# Mutating a nanobody against a single-stranded DNA-binding protein

The target is a single-stranded DNA-binding protein from the bacterium *Xylella fastidiosa*, possibly just one domain of it.

Target sequence: MSIVRVKDTVLIERSVNTKMGPQVFREQRASVVMGGAYETVFNLKLGTDPLYFTGDYLIHPDSYGTDDYGNLVLRRIKLISLSSALKEFASKESVSLVSSKVA

The binder is a 123-residue nanobody, numbered sequentially rather than by an antibody scheme.

Starting sequence: QLQLQESGPGLVKPSETLSLTCTVSGGSILKYYDLWGWIRQPPGKGLEWIGHILYSGRTKYNPSLENRVTISVDTSKNQFSLKLSSVTAADTAVYYCARVSFDPNSDDYSEYRGQGTLVTVSS

Predicted structure:
């Protein structure tokens, strides 16, 4: 299971020079949880998205694409909140049990 | 096959506003981590960046020009523009619109530039 962990809400702004002036990336520190206790740290490019809250996440399906040869590749990595997804499933289950099939 | 095409008047009078449009085909403006903007090359001199639009929609300008320059985008026409006010003979140059396209997960990028259009500032 590919869990992405966010441990702080520190915005990292980083400048890369080009012939057309500087690009500024907004980044956030994250890690991929490996088996056992190991984590691999990386910087997540945020684009225009707000910082992620601390917590555990899944890689959003919109993060994937294909290259010119039809290979699966990672595009811009986006995250979905594990806790928000679990709350949504729990909320739907409660509503389904109470509301009885007609809304 | 991305294409960038500059258009606008080739002759501008001193003190007036230089106005150019870049029409983009084969790609969309403000997607991914692209920069879209303008550079120029005065006769016998090197390239000078003028300014660009970040993927966030914010603009950044060369500090030497920032009080005279405006760059705007019209996404419905897939166009972006340059306005440079209060021009002098020093603003005579070949003007290029350009794109820098970053890989979404690294700092690797490519540059793509239009053919250029000469703008002469003369009475």

The site on the target includes a largely strand-forming stretch from Arg14 to Glu27, along with loops around Gly47 and Arg75. All structures and outcomes here are computed predictions, not measurements. Each mutant is built on and compared with the best design so far, the incumbent.

## L35F

Does L35F help or hurt binding? It is predicted to hurt. In CDR1, Leu35 rests against target Gln23, and with phenylalanine there the binder has no reliable placement. The larger, rigid ring may not fit that space.

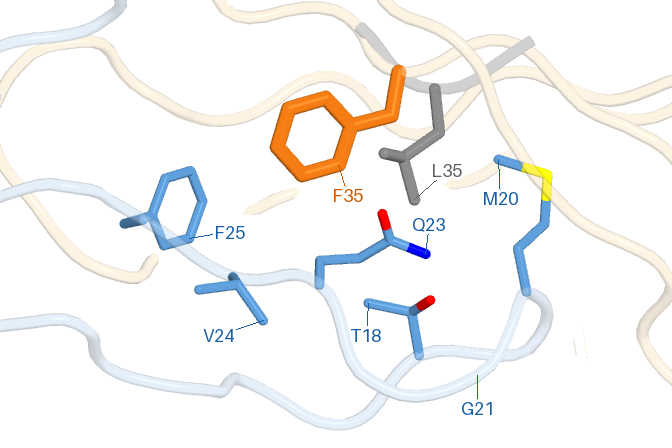
L35F near target Met20, Gln23 and Phe25, with the old side chain in gray, the new one in orange and target residues in blue. These views use one predicted model apiece and draw its polar contacts as dashes; some don't hold up in repeat predictions, and the text doesn't count them.

## H52F

Does H52F make the complex less stable? Yes, the modelled association weakens. His52 in CDR2 lies along target Met20, Gly21 and Pro22, hydrogen-bonding to the backbone of Met20 and Pro22. Phenylalanine keeps a ring but cannot make those bonds, which may be why the mutant fails to dock convincingly.

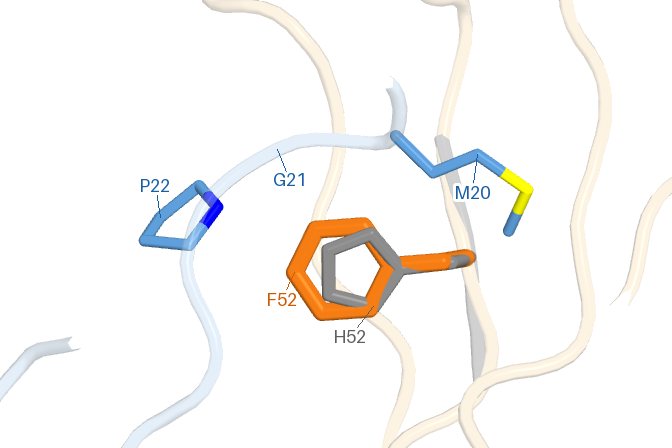
H52F overlaid on the incumbent's pose, beside target Met20, Gly21 and Pro22.

## K60W/E111Q

Should K60W/E111Q bind worse than the incumbent? Yes, it is expected to. Lys60 in CDR2 contacts target Pro22, while Glu111 in CDR3 only grazes target Thr18 and Lys19. The mutant's position is uncertain, and the effect of tryptophan's bulk cannot be separated from that of neutralizing the glutamate.

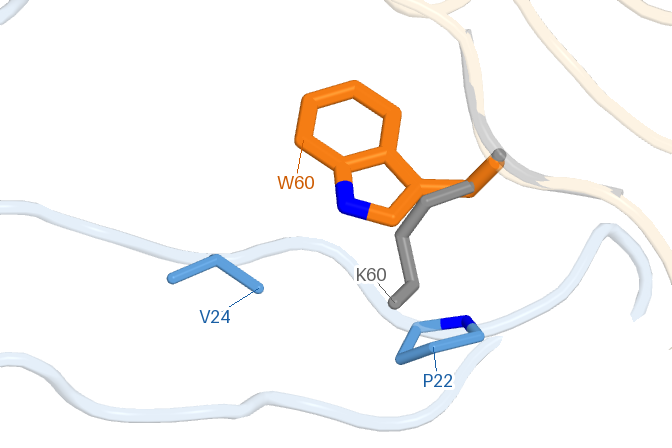
K60W overlaid on the incumbent's pose, near target Pro22 and Val24.

## W36L/L54Y

Is W36L/L54Y a help or a hindrance? A hindrance to predicted binding. Trp36 in CDR1 brushes target Met20, and Leu54 in CDR2 skims target Pro22 and Gln23. Such light contacts do not explain why no dependable complex emerges, though either mutation could disturb the binder's own shape.

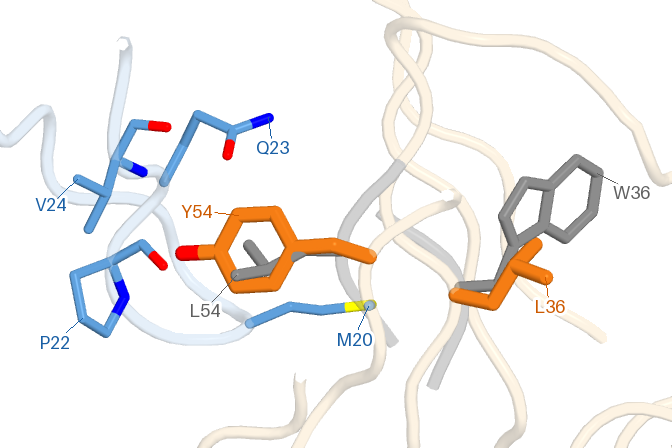
W36L/L54Y overlaid on the incumbent's pose, with target Met20, Pro22, Gln23 and Val24.

## A98V/P104E

Does A98V/P104E loosen the association? Yes, computed stability falls. In CDR3, Ala98 touches target Met20 and Pro104 sits against target Arg75 and Arg76. Glutamate might seem a natural partner for arginines, yet the mutant has no clear binding mode. Crowding by valine or the loss of proline's rigidity could be responsible.

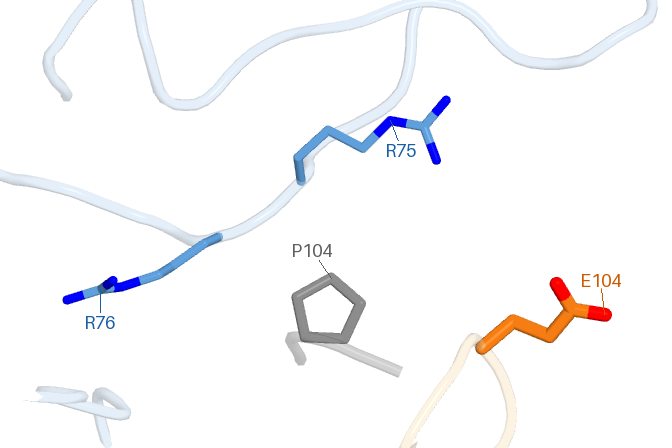
P104E overlaid on the incumbent's pose, beside target Arg75 and Arg76.

## F102S

Should F102S be a weaker binder? Yes, according to the prediction. Phe102 in CDR3 spreads across target Val16, Thr18, Gln23 and Phe25. Serine is probably too small and polar to cover this patch, and the mutant cannot be placed with confidence.

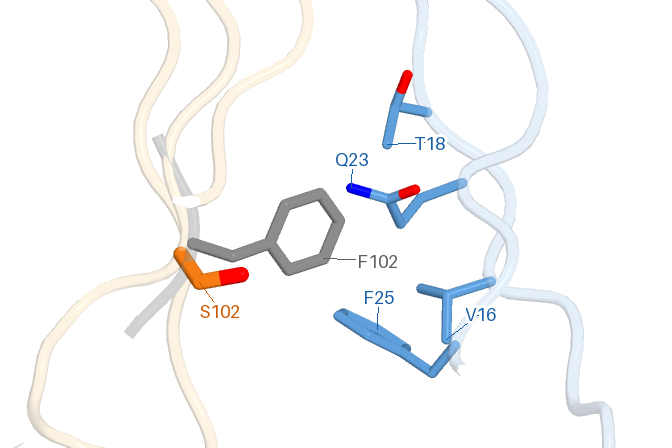
F102S overlaid on the incumbent's pose, with target Val16, Thr18, Gln23 and Phe25.

## D103S

Does D103S help or hurt? It helps predicted binding, and this mutant becomes the incumbent. Neither aspartate nor serine at this CDR3 position holds a steady contact with the target. Elsewhere, binder His52 loses its packing with target Met20, and binder Asn105 its hydrogen bond to the backbone of target Leu74. The contacts do not explain the gain, which might reflect the loop's shape or charge.

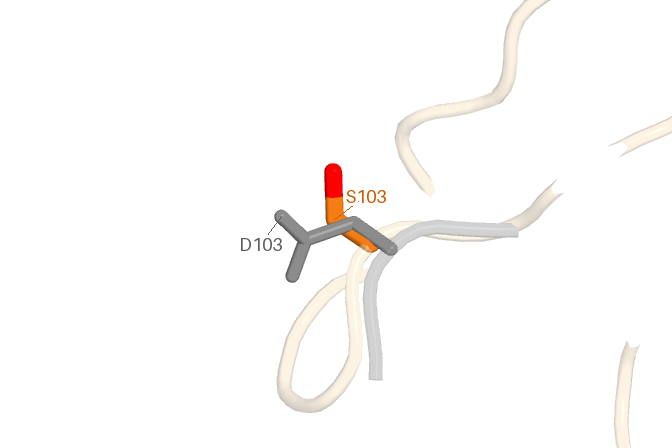
D103S, with no target residue close enough to be drawn.

## P104Y/S106Y

Does P104Y/S106Y destabilize the complex? Yes, it is modelled as less stable. In CDR3, Pro104 leans on target Arg75 and Arg76, while Ser106 hardly reaches target Lys45. Two large rings may be more than the loop can accommodate, but without a trustworthy docked structure neither can be singled out.

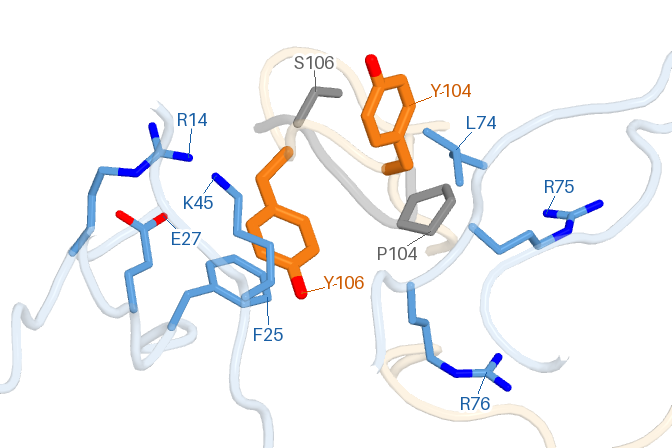
P104Y/S106Y near target Arg14, Lys45, Arg75 and Arg76.

## K60Y

Should K60Y bind worse than the incumbent? No, predicted binding is about the same, so the incumbent stays. Tyrosine meets target Pro22 from CDR2, just as lysine does. Around target Met20, binder Trp49 gains a hydrogen bond and His52 gains packing, while binder Ile39 and Ala98 lose touch. These and other shifts appear to cancel out.

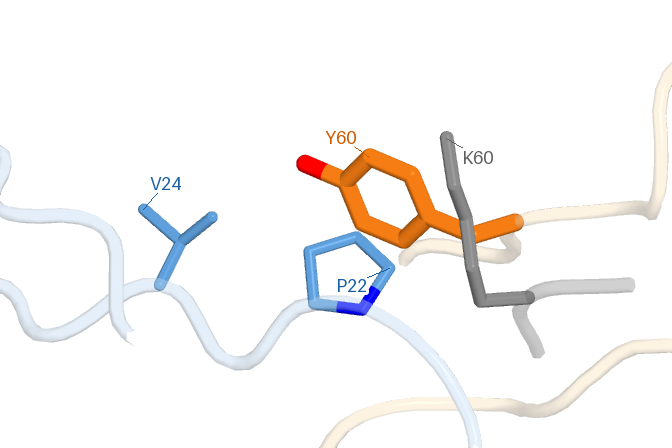
K60Y beside target Pro22 and Val24.

## P104L

Does P104L help or harm the interaction? The prediction is that it harms it. Binder Pro104's fit against target Arg75 and Arg76 gives way to an ill-defined complex. Every mutant replacing this proline has fared worse, and this one isolates the change. Since leucine is also nonpolar, proline's compact shape or backbone restraint probably matters.

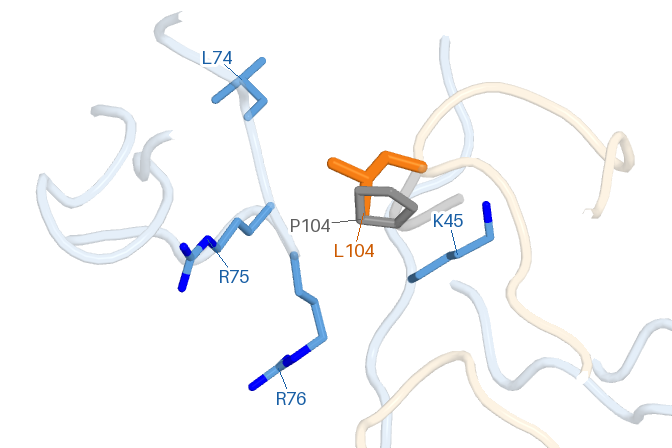
P104L near target Lys45, Leu74, Arg75 and Arg76.

## F102L

Is the association less stable with F102L? Yes, it is predicted to be far less stable. Binder Phe102 covers target Val16, Thr18, Gln23 and Phe25, whereas the leucine mutant finds no convincing arrangement. With serine also losing, the patch seems to need a broad, flat ring rather than hydrophobicity alone.

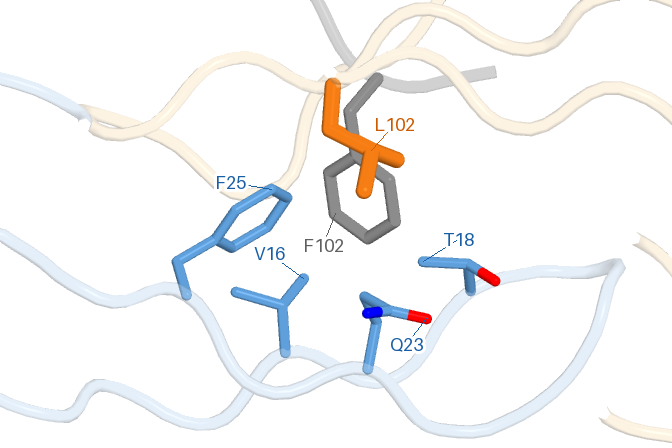
F102L with target Val16, Thr18, Gln23 and Phe25.

## Y33N/N105V

Should Y33N/N105V bind less well? Yes, much less well in the prediction. Tyr33 in CDR1 lies against target Phe25 and Gly47 and hydrogen-bonds to the latter's backbone. Asn105 in CDR3 bonds to the backbone of target Arg75 and Ile77. The mutant gives up an aromatic surface at one position and a polar side chain at the other, and either loss could account for its uncertain placement.

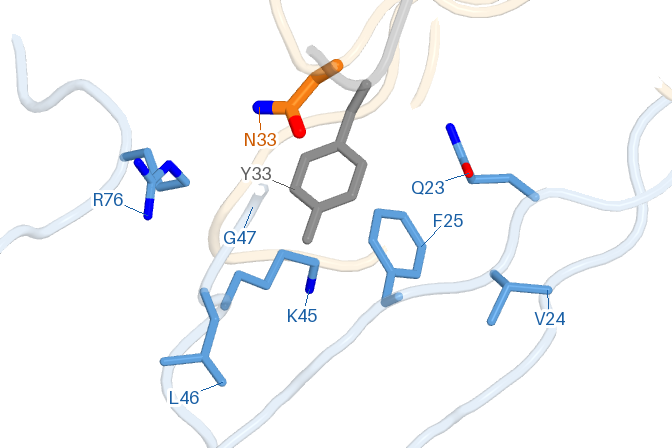
Y33N overlaid on the incumbent's pose, near target Gln23, Phe25, Lys45 and Gly47.

## K60Y/N105F

Does K60Y/N105F help or hurt? It improves modelled binding, and both mutations enter the incumbent. Binder Tyr60 keeps the contact with target Pro22. At binder position 105, phenylalanine trades hydrogen bonds to the target backbone for packing against Leu74 as well as Ile77. Binder Tyr32 also gains contact with target Arg75 and Arg76, and binder Leu2 with target Asp68.

Because K60Y alone makes little difference, N105F is the likely source of the gain, perhaps in concert with it. A nonpolar ring is a plausible match for leucine and isoleucine.

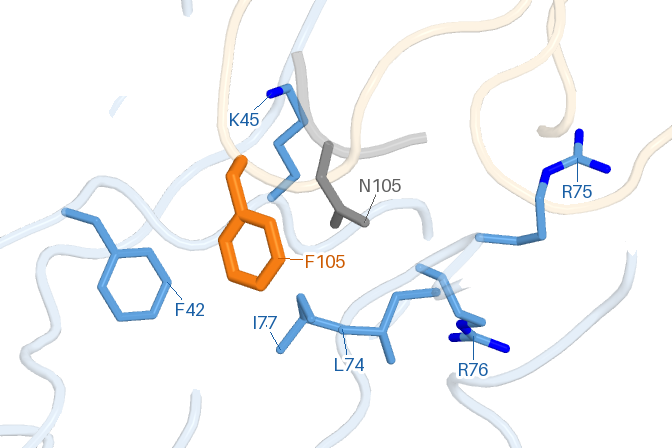
N105F near target Phe42, Leu74, Arg75 and Ile77.

## E111M

Does E111M make the complex less stable? No, computed stability rises, and the mutation is carried forward. Glu111 in CDR3 scarcely meets target Met20, whereas methionine settles against target Lys19. Binder Ile39 and Ala98 regain contact with target Met20, and binder Tyr109 adds a hydrogen bond to the backbone of target Lys19. Flexible, nonpolar methionine may suit the hydrocarbon stem of lysine.

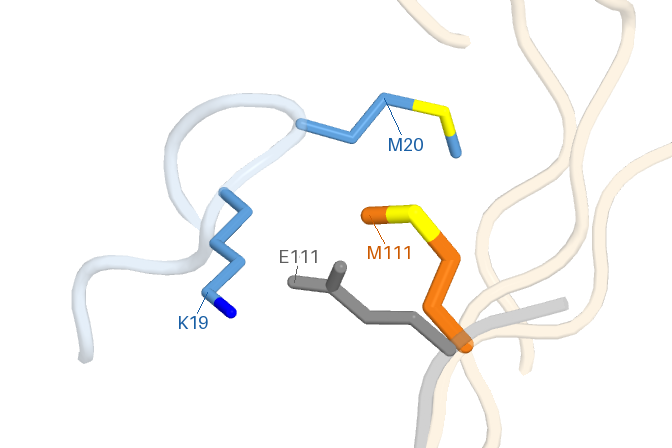
E111M beside target Lys19 and Met20.

## V100Q/D107Y

Should V100Q/D107Y bind worse than the incumbent? Yes, it is expected to bind far worse. In CDR3, Gln100 keeps valine's contact with target Met20 and adds a hydrogen bond to target Thr18. Binder Tyr107 replaces aspartate's salt bridge to target Arg14 with hydrogen bonds to target Arg14 and Glu27, plus wider packing. The added contacts evidently do not pay. The cost could lie in the lost charge pair or in placing a polar group against methionine.

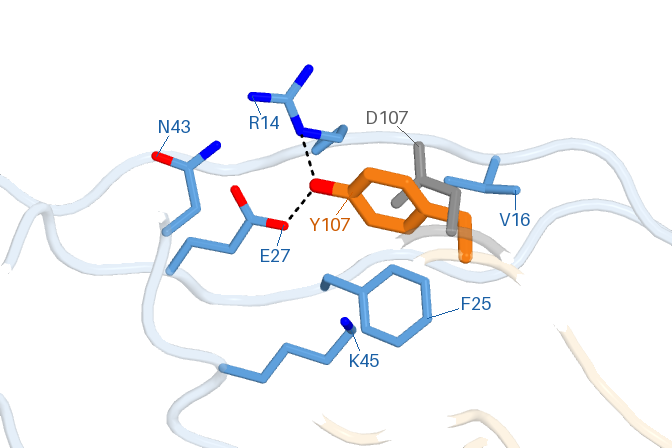
D107Y with target Arg14, Val16, Phe25, Glu27 and Lys45.

## Y55S

Is Y55S helpful or harmful? Neither: predicted binding hardly moves, and the incumbent keeps its tyrosine. Tyr55 in CDR2 hydrogen-bonds to the backbone of target Val24 and touches target Gly47 and Thr48. Serine makes no lasting contact, so those interactions seem dispensable, or are offset as binder Phe102 gains contact with target Val16.

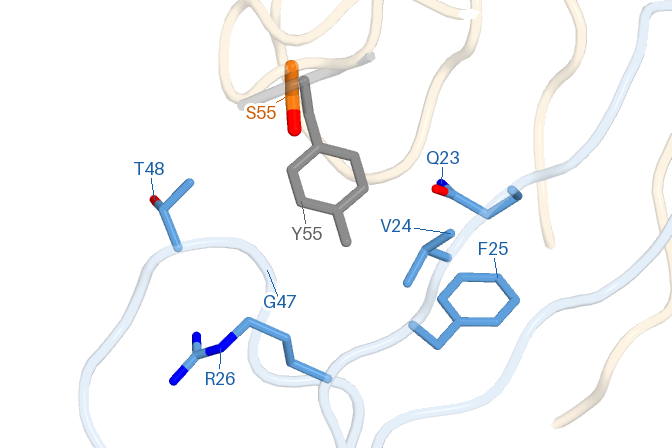
Y55S near target Val24, Gly47 and Thr48.

## M111D

Does M111D weaken the association? Yes, the modelled complex is much less stable. Binder Asp111 still touches target Lys19 and even forms a salt bridge with it, but binder Leu2 loses target Asp68 and binder Pro104 loses target Ile77. Methionine outperforms both acidic residues here, perhaps because an exposed charge pair does not repay the cost of stripping water from it.

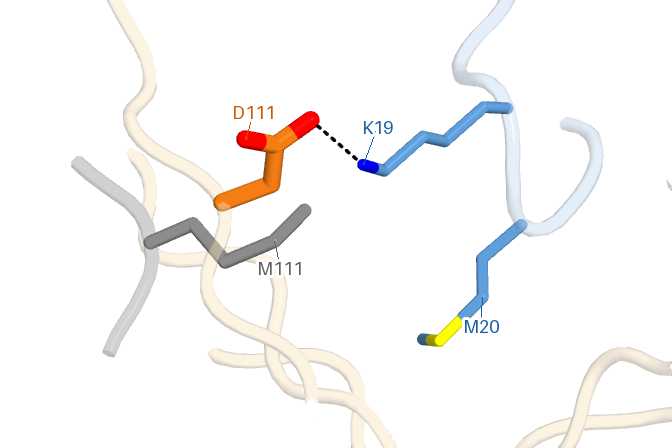
M111D beside target Lys19 and Met20.

## D34Y

Should D34Y be a poorer binder? Yes, far poorer by prediction. Asp34 in CDR1 forms a salt bridge with target Arg75. Tyrosine removes the charge and adds bulk, either of which may explain why the mutant has no well-defined position on the target.

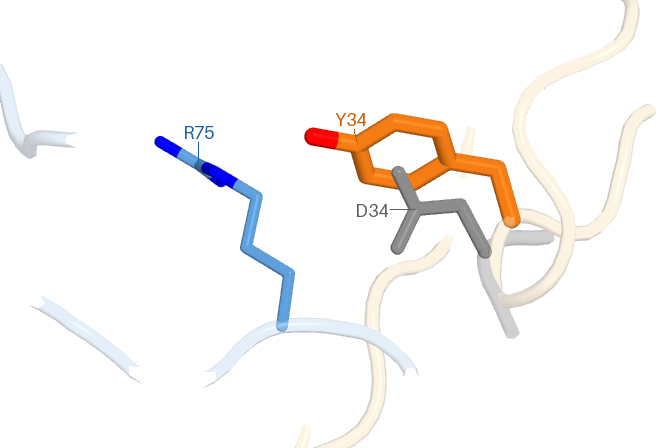
D34Y beside target Arg75.

## S101P

Does S101P help or hurt? It hurts predicted binding badly. Ser101 in CDR3 hydrogen-bonds to target Arg75, while proline holds no steady contact. Binder Tyr33 also switches hydrogen-bond partners, from target Gln23 and Lys45 to target Asp49 and Arg76. Besides removing a hydroxyl, proline may bend the loop and shift its neighbors.

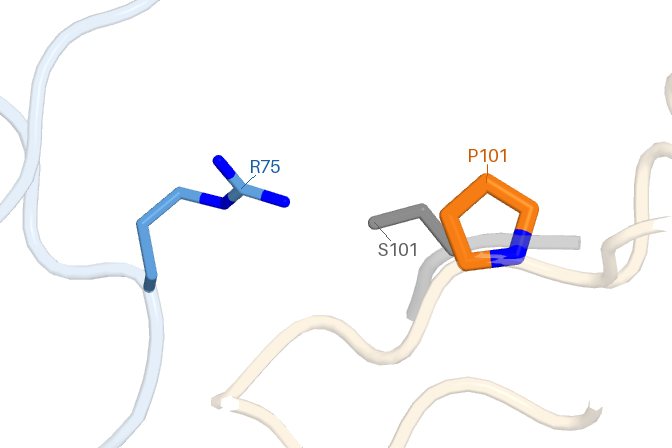
S101P beside target Arg75.

## The final design: K60Y/D103S/N105F/E111M

The best design is the incumbent established by E111M. It is predicted to bind far better than the start, although confidence in its modelled interface is only moderate.

Final sequence: QLQLQESGPGLVKPSETLSLTCTVSGGSILKYYDLWGWIRQPPGKGLEWIGHILYSGRTYYNPSLENRVTISVDTSKNQFSLKLSSVTAADTAVYYCARVSFSPFSDDYSMYRGQGTLVTVSS

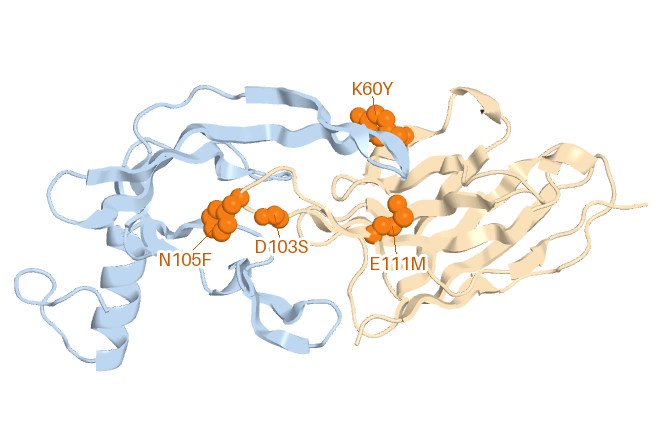
The whole final complex, with the target in pale blue, the binder in pale orange and side chains that differ from the start as orange spheres.

## What this target wants from a binder

Along the target's strands, the predictions favor an aromatic ring at binder position 102 over target Thr18, Gln23 and Phe25, a hydrogen-bonding histidine at binder 52, and leucine rather than phenylalanine at binder 35. Beside target Lys19, they prefer methionine at binder 111 to an acid.

From target Leu74 to Ile77, they favor the binder's Pro104 and nonpolar Phe105, with its Asp34 and Ser101 supplying polar partners for target Arg75. Serine is preferred to aspartate at binder 103. The binder's Tyr33, Val100 and Asp107 also look worth keeping, though that evidence comes only from double mutants. There is more freedom at binder 55, which tolerates serine, and 60, which accepts lysine or tyrosine.

The predictions argue against shrinking the binder's Phe102, removing its Pro104, introducing proline at 101 or taking away the partners of target Arg75. They also caution against choosing a mutation for its new contacts alone, since an added hydrogen bond or salt bridge can accompany much weaker predicted binding.